A binder to this site on a periplasmic or exported protein from Gammaproteobacteria faced a mixed surface, where aliphatic side chains lay among acidic and basic ones. The chemical problem was to cover the nonpolar groups without leaving nearby charges short of water or a partner. The candidates were nanobody variants, with residues numbered sequentially along each chain. All structures and binding outcomes were computed, not measured, and reflect how a model scored each interface.

Target sequence: MKRVYWVLAFLFFSFQGIAASIQTVSKLQFGKQWAFNREEVMLDCRSDGALFVINPSTLMQYPLNDRATQLMVSNKVIATSLNKILLDDPEHSNQKMSIEPFQKAALALCDNTRDKK

Starting nanobody: EVQLVESGGGLVQPGRSLTLSCAASGFTISNTRMTWYRQAPGKQRELVAFIQRGTIVYADSVKGRFTISRDNAKNSIYLQMNSLRPEDTALYYCAAFILPGGNPANNYEYWGQGTQVTVSS

A model of the two together, with the target as the first chain:
Amino acid sequence: MKRVYWVLAFLFFSFQGIAASIQTVSKLQFGKQWAFNREEVMLDCRSDGALFVINPSTLMQYPLNDRATQLMVSNKVIATSLNKILLDDPEHSNQKMSIEPFQKAALALCDNTRDKK
Amino acid sequence: EVQLVESGGGLVQPGRSLTLSCAASGFTISNTRMTWYRQAPGKQRELVAFIQRGTIVYADSVKGRFTISRDNAKNSIYLQMNSLRPEDTALYYCAAFILPGGNPANNYEYWGQGTQVTVSS
């Protein structure tokens, strides 16, 4: 418990110094909703609303919404298909895990950097 | 018009250092995501590091050895490369993510021509 809080607090300190549109998230934080074949990924919200998942080791980008997918397929960014890192859904045969929780978390990064109530 | 010009590449021995520069013109780099990429022969182009406002991110393969920095007065970014290894041999590109007027048909990421880094004994 203390180790988890220390790691999370350290990551948040690294993030909070600047208006940041990137956040590291982990399997531990999302539990059963975790959708990726890695223990950690970065979520990225770009100023045009494009959302990406980033492999924190290689910095490879994976489109997380339609806008980001359009950028990938039109060769506007270097990225590859999200399906390459998505886990299969154990409750729905032949389907990938839902990405909706990660889309919501990524989009919140742009809201936090633009507007605070 | 947007231009990015990389420089500072060369042939160096393993364990040595190089500093790459990327001079930008046609836009102001201060609020732009600026990225270093590299491409080794026969491999896909990969991200090395990027800087956007106060956020700096490094690939694990270069973390602790490479440092990205920005000089807004010179409208330039740099990549300080220390403890170079043969695996760092690649053509290094500077890239800028620019949103021109909200028109998605325009260029979205602009690239330089690259500067070659070769690490060999």

Trial 1 made Asn107Ala in the binder's CDR3, and predicted affinity increased greatly. The starting nanobody could not be placed reliably on the target, whereas this variant docked with Ala107 against target Asp48. A methyl group may have fitted where a larger, polar amide did not, though there was no dependable earlier structure for comparison. The variant became the running best.

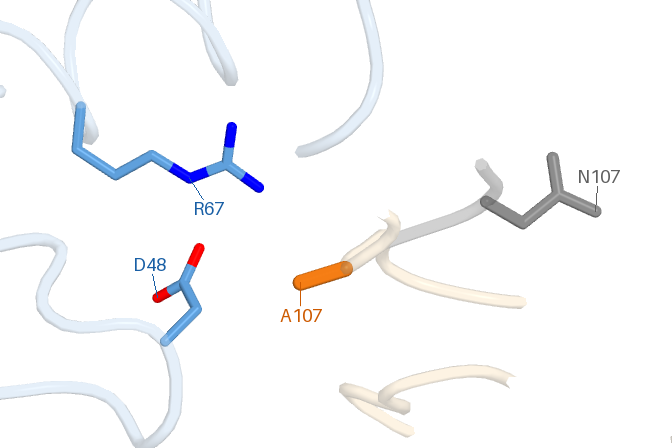
Asn107Ala near target Asp48 and Arg67, with the old binder laid onto the new pose, the old side chain gray, the new one orange and target residues blue. The close-ups each come from a single predicted structure, whose polar contacts are dashed; a bond that most other predictions lack is treated as absent in the text.

Trial 2, Gln52Val + Leu99Ile, left predicted affinity about the same. In CDR2, Gln52 had made no consistent contact, and valine only grazed target Ser21 and Ile22. In CDR3, Ile99 kept leucine's contact with target Ser47 and also reached Asp48. These modest additions brought no evident benefit, and neither change was kept.

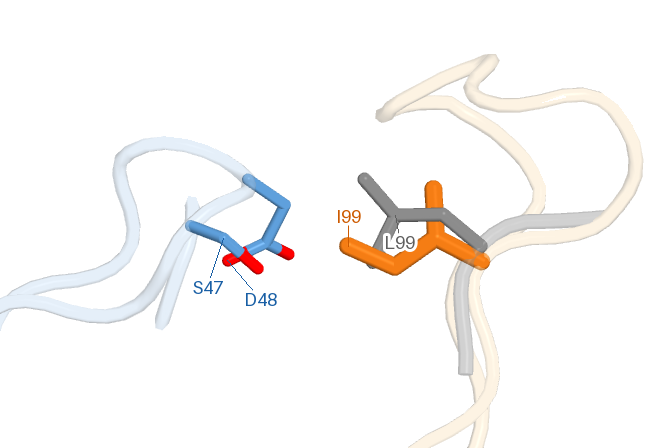
Leu99Ile beside target Ser47 and Asp48.

Trial 3 tried Val57Ile + Pro104Lys, which scored level with the running best and was set aside. Either aliphatic side chain at CDR2 position 57 rested on target Met42 and Leu59. In CDR3, Lys104 retained proline's contact with target Asp48 and its backbone hydrogen bond to Arg67, while bringing a positive charge near target Arg114. A bond made through the backbone can survive a new side chain, which may explain the tolerance.

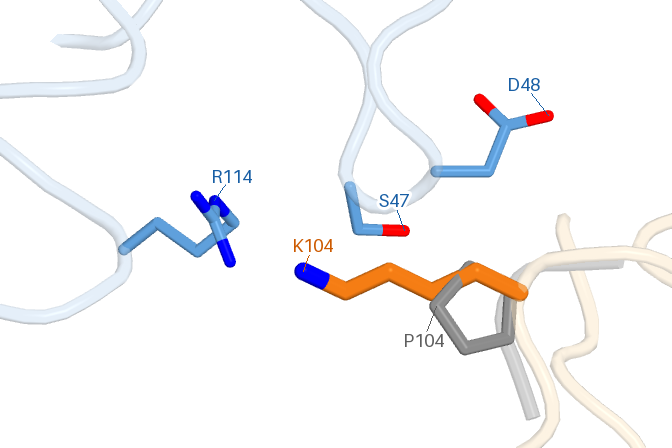
Pro104Lys with target Ser47, Asp48 and Arg114.

In trial 4, Gln52Tyr + Ala105Asp decreased predicted affinity. Tyr52 lay against target Ser21, and Asp105 in CDR3 only brushed target Arg67, as alanine had. Elsewhere, binder Phe50 lost contact with target Leu59, and binder Glu109 with target Val77. The larger ring or the new charge may have shifted the binder off these nonpolar residues. Both changes were dropped.

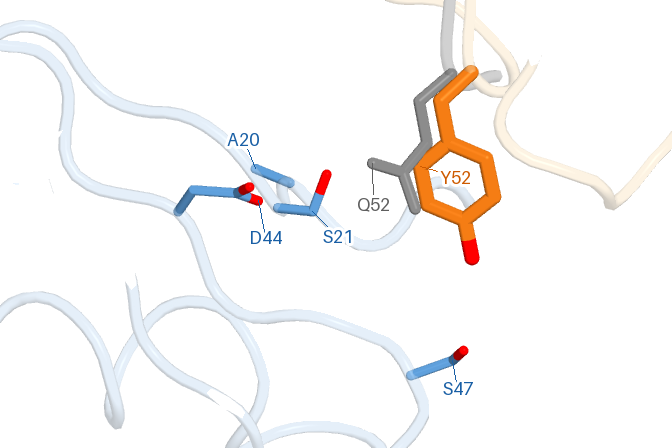
Gln52Tyr among target Ala20, Ser21, Asp44 and Ser47.

Trial 5, Val57Gln + Tyr108Arg, was superior by the score. Gln57 covered target Met42 and Leu59 as valine had. In CDR3, Arg108 took over tyrosine's contact with target Lys76, despite their like charges. Binder Ala59 moved from target Leu59 to Thr58, and binder Leu99 gained target Asp48. These small rearrangements did not clearly explain the gain, and the two changes entered the running best together.

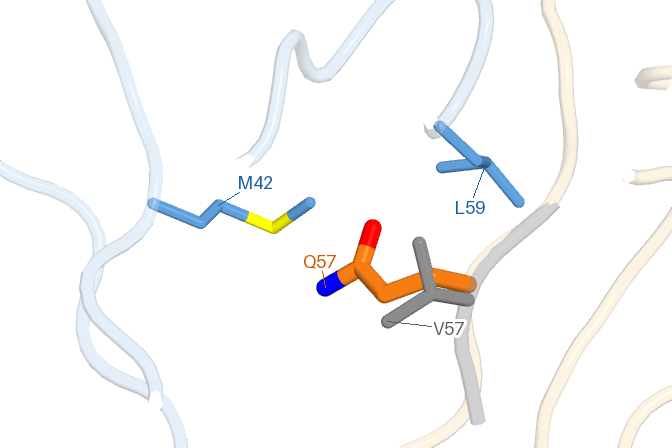
Val57Gln beside target Met42 and Leu59.

Trial 6 introduced Gln57Ala + Glu109Asp, and predicted affinity increased. Ala57 gave up target Met42 but stayed on Leu59. In CDR3, Asp109 preserved the backbone-to-backbone hydrogen bond with target Lys76 and added contact with Val77. Binder Gln52 also came to rest on target Ile22 and hydrogen-bonded to Asp44. The two shorter side chains may have let the surfaces settle closer, although their effects were not separated. This variant became the running best.

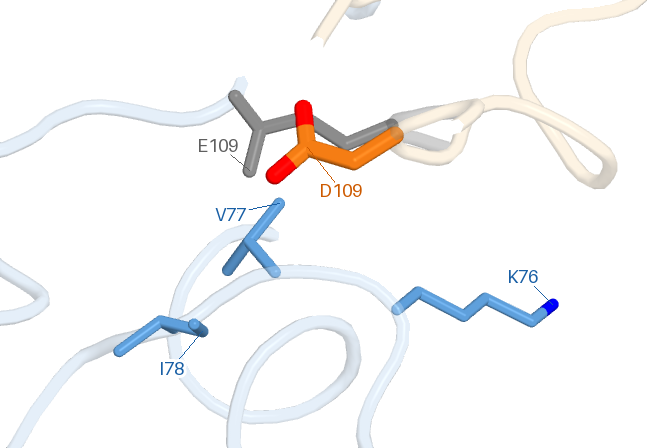
Glu109Asp with target Lys76, Val77 and Ile78.

With Arg53Lys + Gly54Pro in CDR2, trial 7 made no appreciable difference to predicted affinity. Lys53 lacked arginine's hydrogen bond to the backbone of target Ala19. Pro54 sat against target Ala20, whereas glycine had skimmed Ile18, and binder Gln52 lost its bond to target Asp44. Either those hydrogen bonds were worth little or the proline contact offset them. The running best stood.

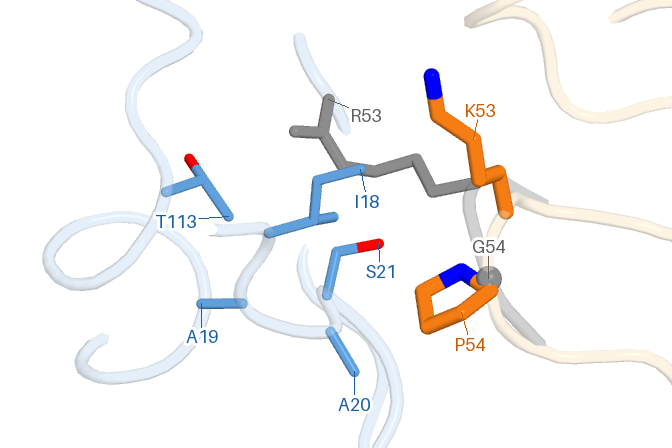
Arg53Lys + Gly54Pro near target Ile18, Ala19, Ala20 and Ser21.

Trial 8, Phe50Tyr + Leu99Ile, was inferior by the score and was discarded. Phe50 in CDR2 had covered target Ile22, Ile54 and Leu59, but tyrosine no longer reached Ile54. Binder Leu47 also lost target Met60, and binder Gln52 lost target Ile22 and Asp44. Ile99 kept leucine's contacts and had been tolerated in trial 2, so the likelier cause was the tyrosine hydroxyl, which is costly to bury in a nonpolar patch.

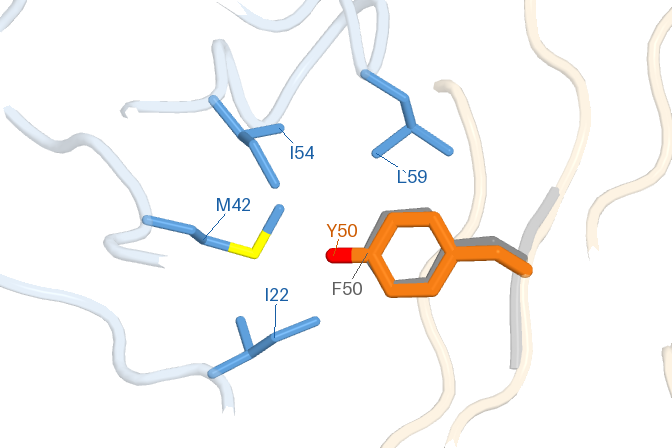
Phe50Tyr with target Ile22, Met42, Ile54 and Leu59.

Trial 9 combined Ala57Asp + Arg108His, and predicted affinity decreased sharply. Ala57 had touched target Leu59 and Arg108 target Lys76, but the variant had no reliable docked structure from which to read new contacts. A carboxylate beside leucine was a plausible liability, as was the loss of arginine's long, flexible chain. Neither change was carried forward.

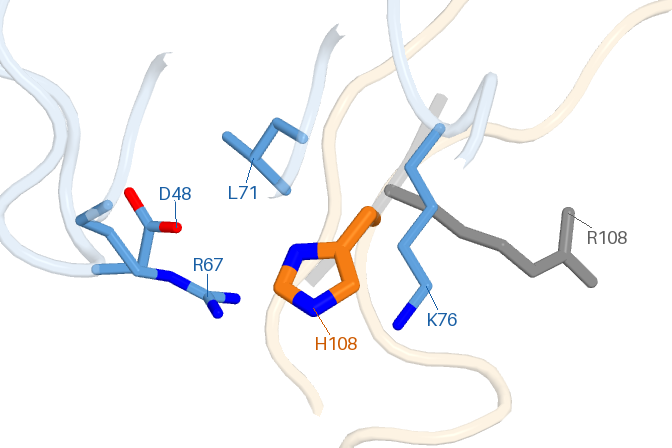
Arg108His, with the variant laid onto the earlier design's pose, near target Asp48, Arg67, Leu71 and Lys76.

In trial 10, the single CDR3 change Phe97Asn proved far inferior by the score. The phenyl ring had spanned target Arg46, Asp48, Leu71 and Val77, whereas asparagine reached only Arg46. Binder Arg33, Leu47 and Gln52 also lost their packing against target Arg46, Met60 and Ile22, respectively. A new salt bridge from binder Asp109 to target Arg46 did not compensate. The ring's broad nonpolar face appeared to seat the wider interface, and Phe97 stayed.

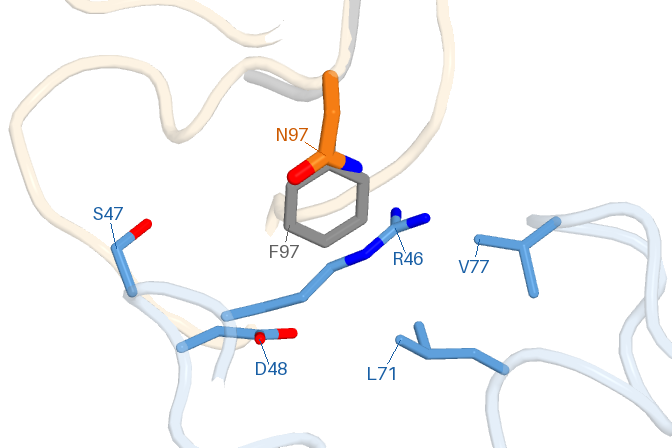
Phe97Asn among target Arg46, Asp48, Leu71 and Val77.

Trial 11 made Gln52Arg + Ala107His, with a decrease in predicted affinity. Arg52 surrendered glutamine's hydrogen bonds to target Ser21 and Asp44 and its contact with Ile22, merely grazing Ser21 and Thr113. His107 kept target Asp48 and added a hydrogen bond to Ser47 and a backbone bond to Arg67. However, binder Leu47, Leu99 and Pro104 lost target Met60, Ser47 and Asp48, respectively. Extra bulk at either position may have displaced existing packing, and the pair was dropped.

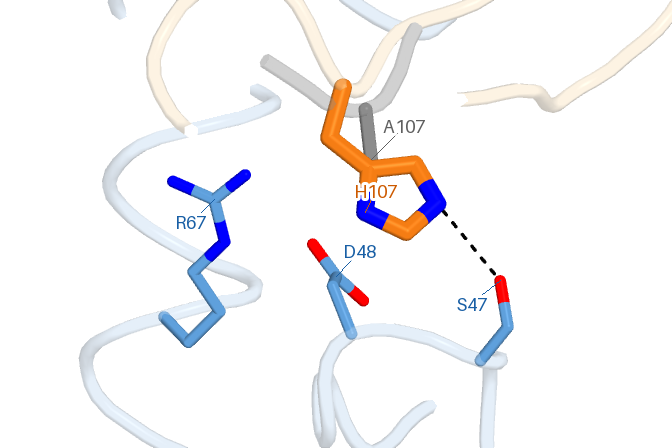
Ala107His beside target Ser47, Asp48 and Arg67.

Trial 12, Arg33Lys + Pro104His, was comparable by the score and was not adopted. In CDR1, lysine reproduced arginine's salt bridge to target Asp44 and its contact with the like-charged Arg46, suggesting that either cation could serve. His104 kept proline's interactions and added a hydrogen bond to the backbone of target Asp48, while binder Ala57 slipped off target Leu59.

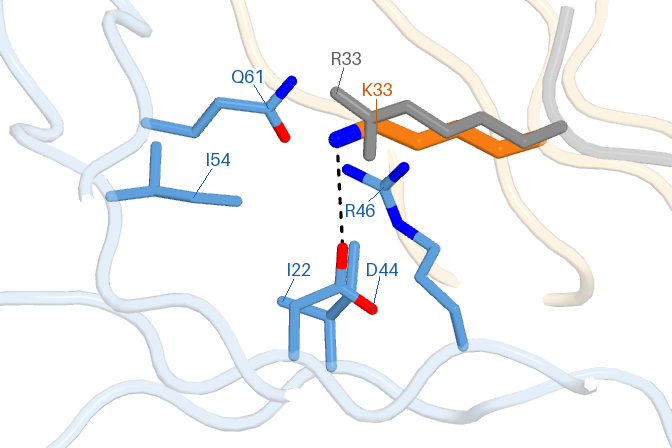
Arg33Lys with target Ile22, Asp44, Arg46, Ile54 and Gln61.

After Arg53Thr + Leu99Tyr in trial 13, predicted affinity was essentially unchanged. Thr53 lost the bond to target Ala19 and only brushed Ala19 and Ala20. Tyr99 held target Ser47 but not Asp48, and binder Gln52 lost its bond to target Asp44. These interactions seemed dispensable, but the running best remained in place.

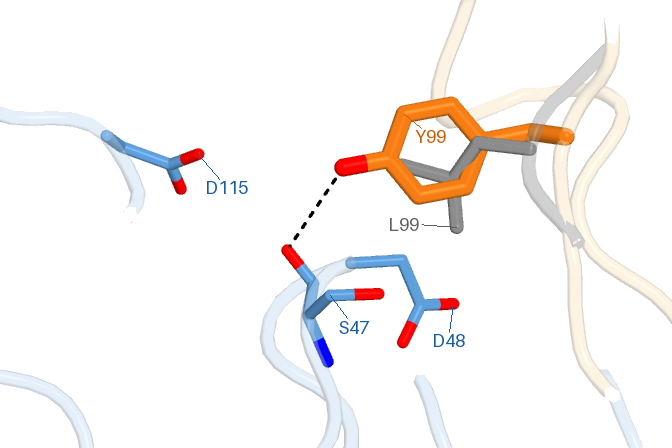
Leu99Tyr near target Ser47, Asp48 and Asp115.

Trial 14 tested Phe50Leu + Ala59Gln in CDR2 and roughly tied with the running best, which was retained. Leu50 lost target Ile54 and made only light contact with Ile22 and Leu59, and binder Leu47 lost target Met60. Binder Gln59 settled on target Thr58, where alanine had skimmed the loop from Ser57 to Leu59. That firmer contact may have offset the smaller side chain at position 50, or staying nonpolar there may have been enough.

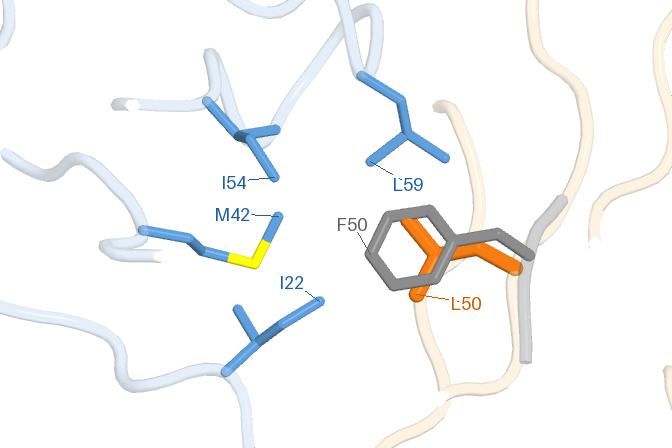
Phe50Leu with target Ile22, Met42, Ile54 and Leu59.

In trial 15, Arg53Leu + Ala105Leu had no clear effect on predicted affinity. Leu53 exchanged the bond to target Ala19 for a glancing contact with Ile18. Leu105 only grazed target Arg67, where alanine had grazed both Arg67 and Lys76. Binder Gln52 lost target Ile22 and Asp44. Neither leucine appeared to find much surface to bury, and neither was kept.

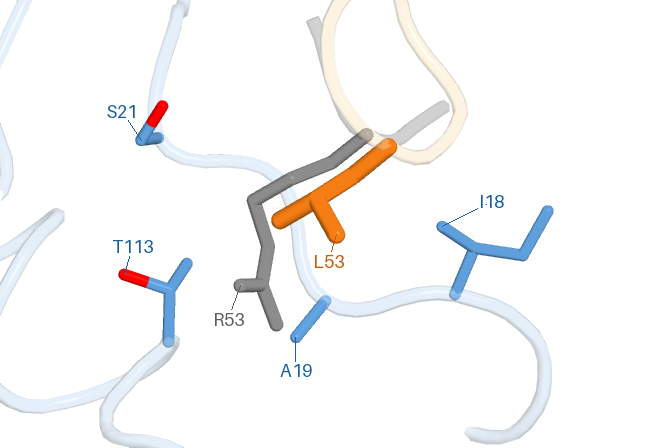
Arg53Leu near target Ile18, Ala19, Ser21 and Thr113.

Trial 16, Arg33Glu + Arg53Met, came out inferior by the score and was rejected. Glu33 formed a salt bridge with target Arg46, but placed a negative charge beside Asp44, the former salt-bridge partner. Met53 touched target Ala19 without the hydrogen bond. Because other replacements at position 53 had been tolerated, the charge reversal was the more probable cause.

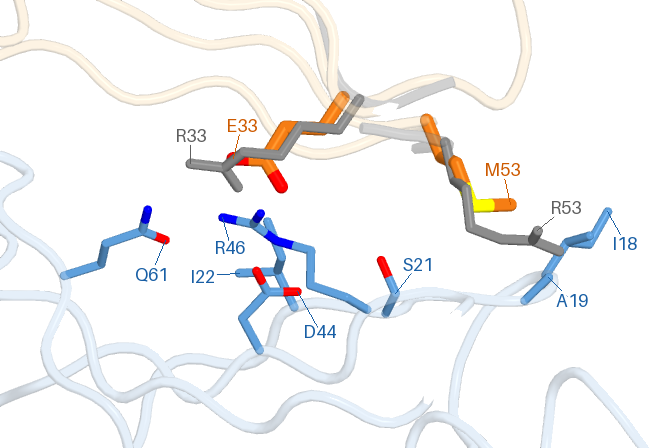
Arg33Glu + Arg53Met with target Ile18, Ala19, Asp44 and Arg46.

The best design overall was the variant from trial 6, which was far superior to the start by the score and had a confidently predicted interface. Relative to the start, it carried Val57Ala + Asn107Ala + Tyr108Arg + Glu109Asp.

Final nanobody: EVQLVESGGGLVQPGRSLTLSCAASGFTISNTRMTWYRQAPGKQRELVAFIQRGTIAYADSVKGRFTISRDNAKNSIYLQMNSLRPEDTALYYCAAFILPGGNPANARDYWGQGTQVTVSS

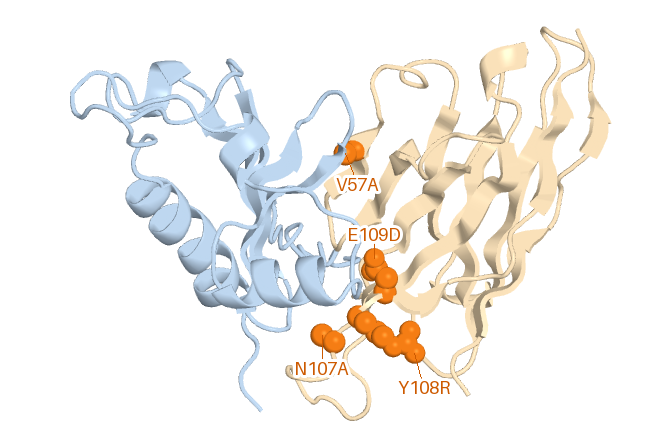
The final complex, with the target pale blue, the binder pale orange and the side chains that differ from the start as orange spheres.

For this target, the predictions most clearly favored two CDR3 features, each tested alone: a large nonpolar ring at binder position 97, lying across target Arg46, Asp48, Leu71 and Val77, and a small alanine at 107 against target Asp48. Paired changes suggested a cation at binder position 33 for target Asp44 and a fully nonpolar side chain at 50 for the patch around target Ile22 and Leu59. They also favored Ala57, Arg108 and Asp109 in combination, the last pairing its backbone with that of target Lys76. The binder's framework completed the modelled interface but was never varied, with Tyr37 and Trp111 on target Ile78, Leu47 on target Leu59 and Met60, and Asp60 hydrogen-bonded to target Ser57.

Binder positions 53, 99 and 104 accepted varied side chains without predicted gain. The predictions disfavored asparagine at 97 or 107 and, less certainly, an acid at 33 or 57, a hydroxyl on the ring at 50, and bulky residues at 52 or 107. New hydrogen bonds and salt bridges were not rewarded when they came with a wider loss of packing.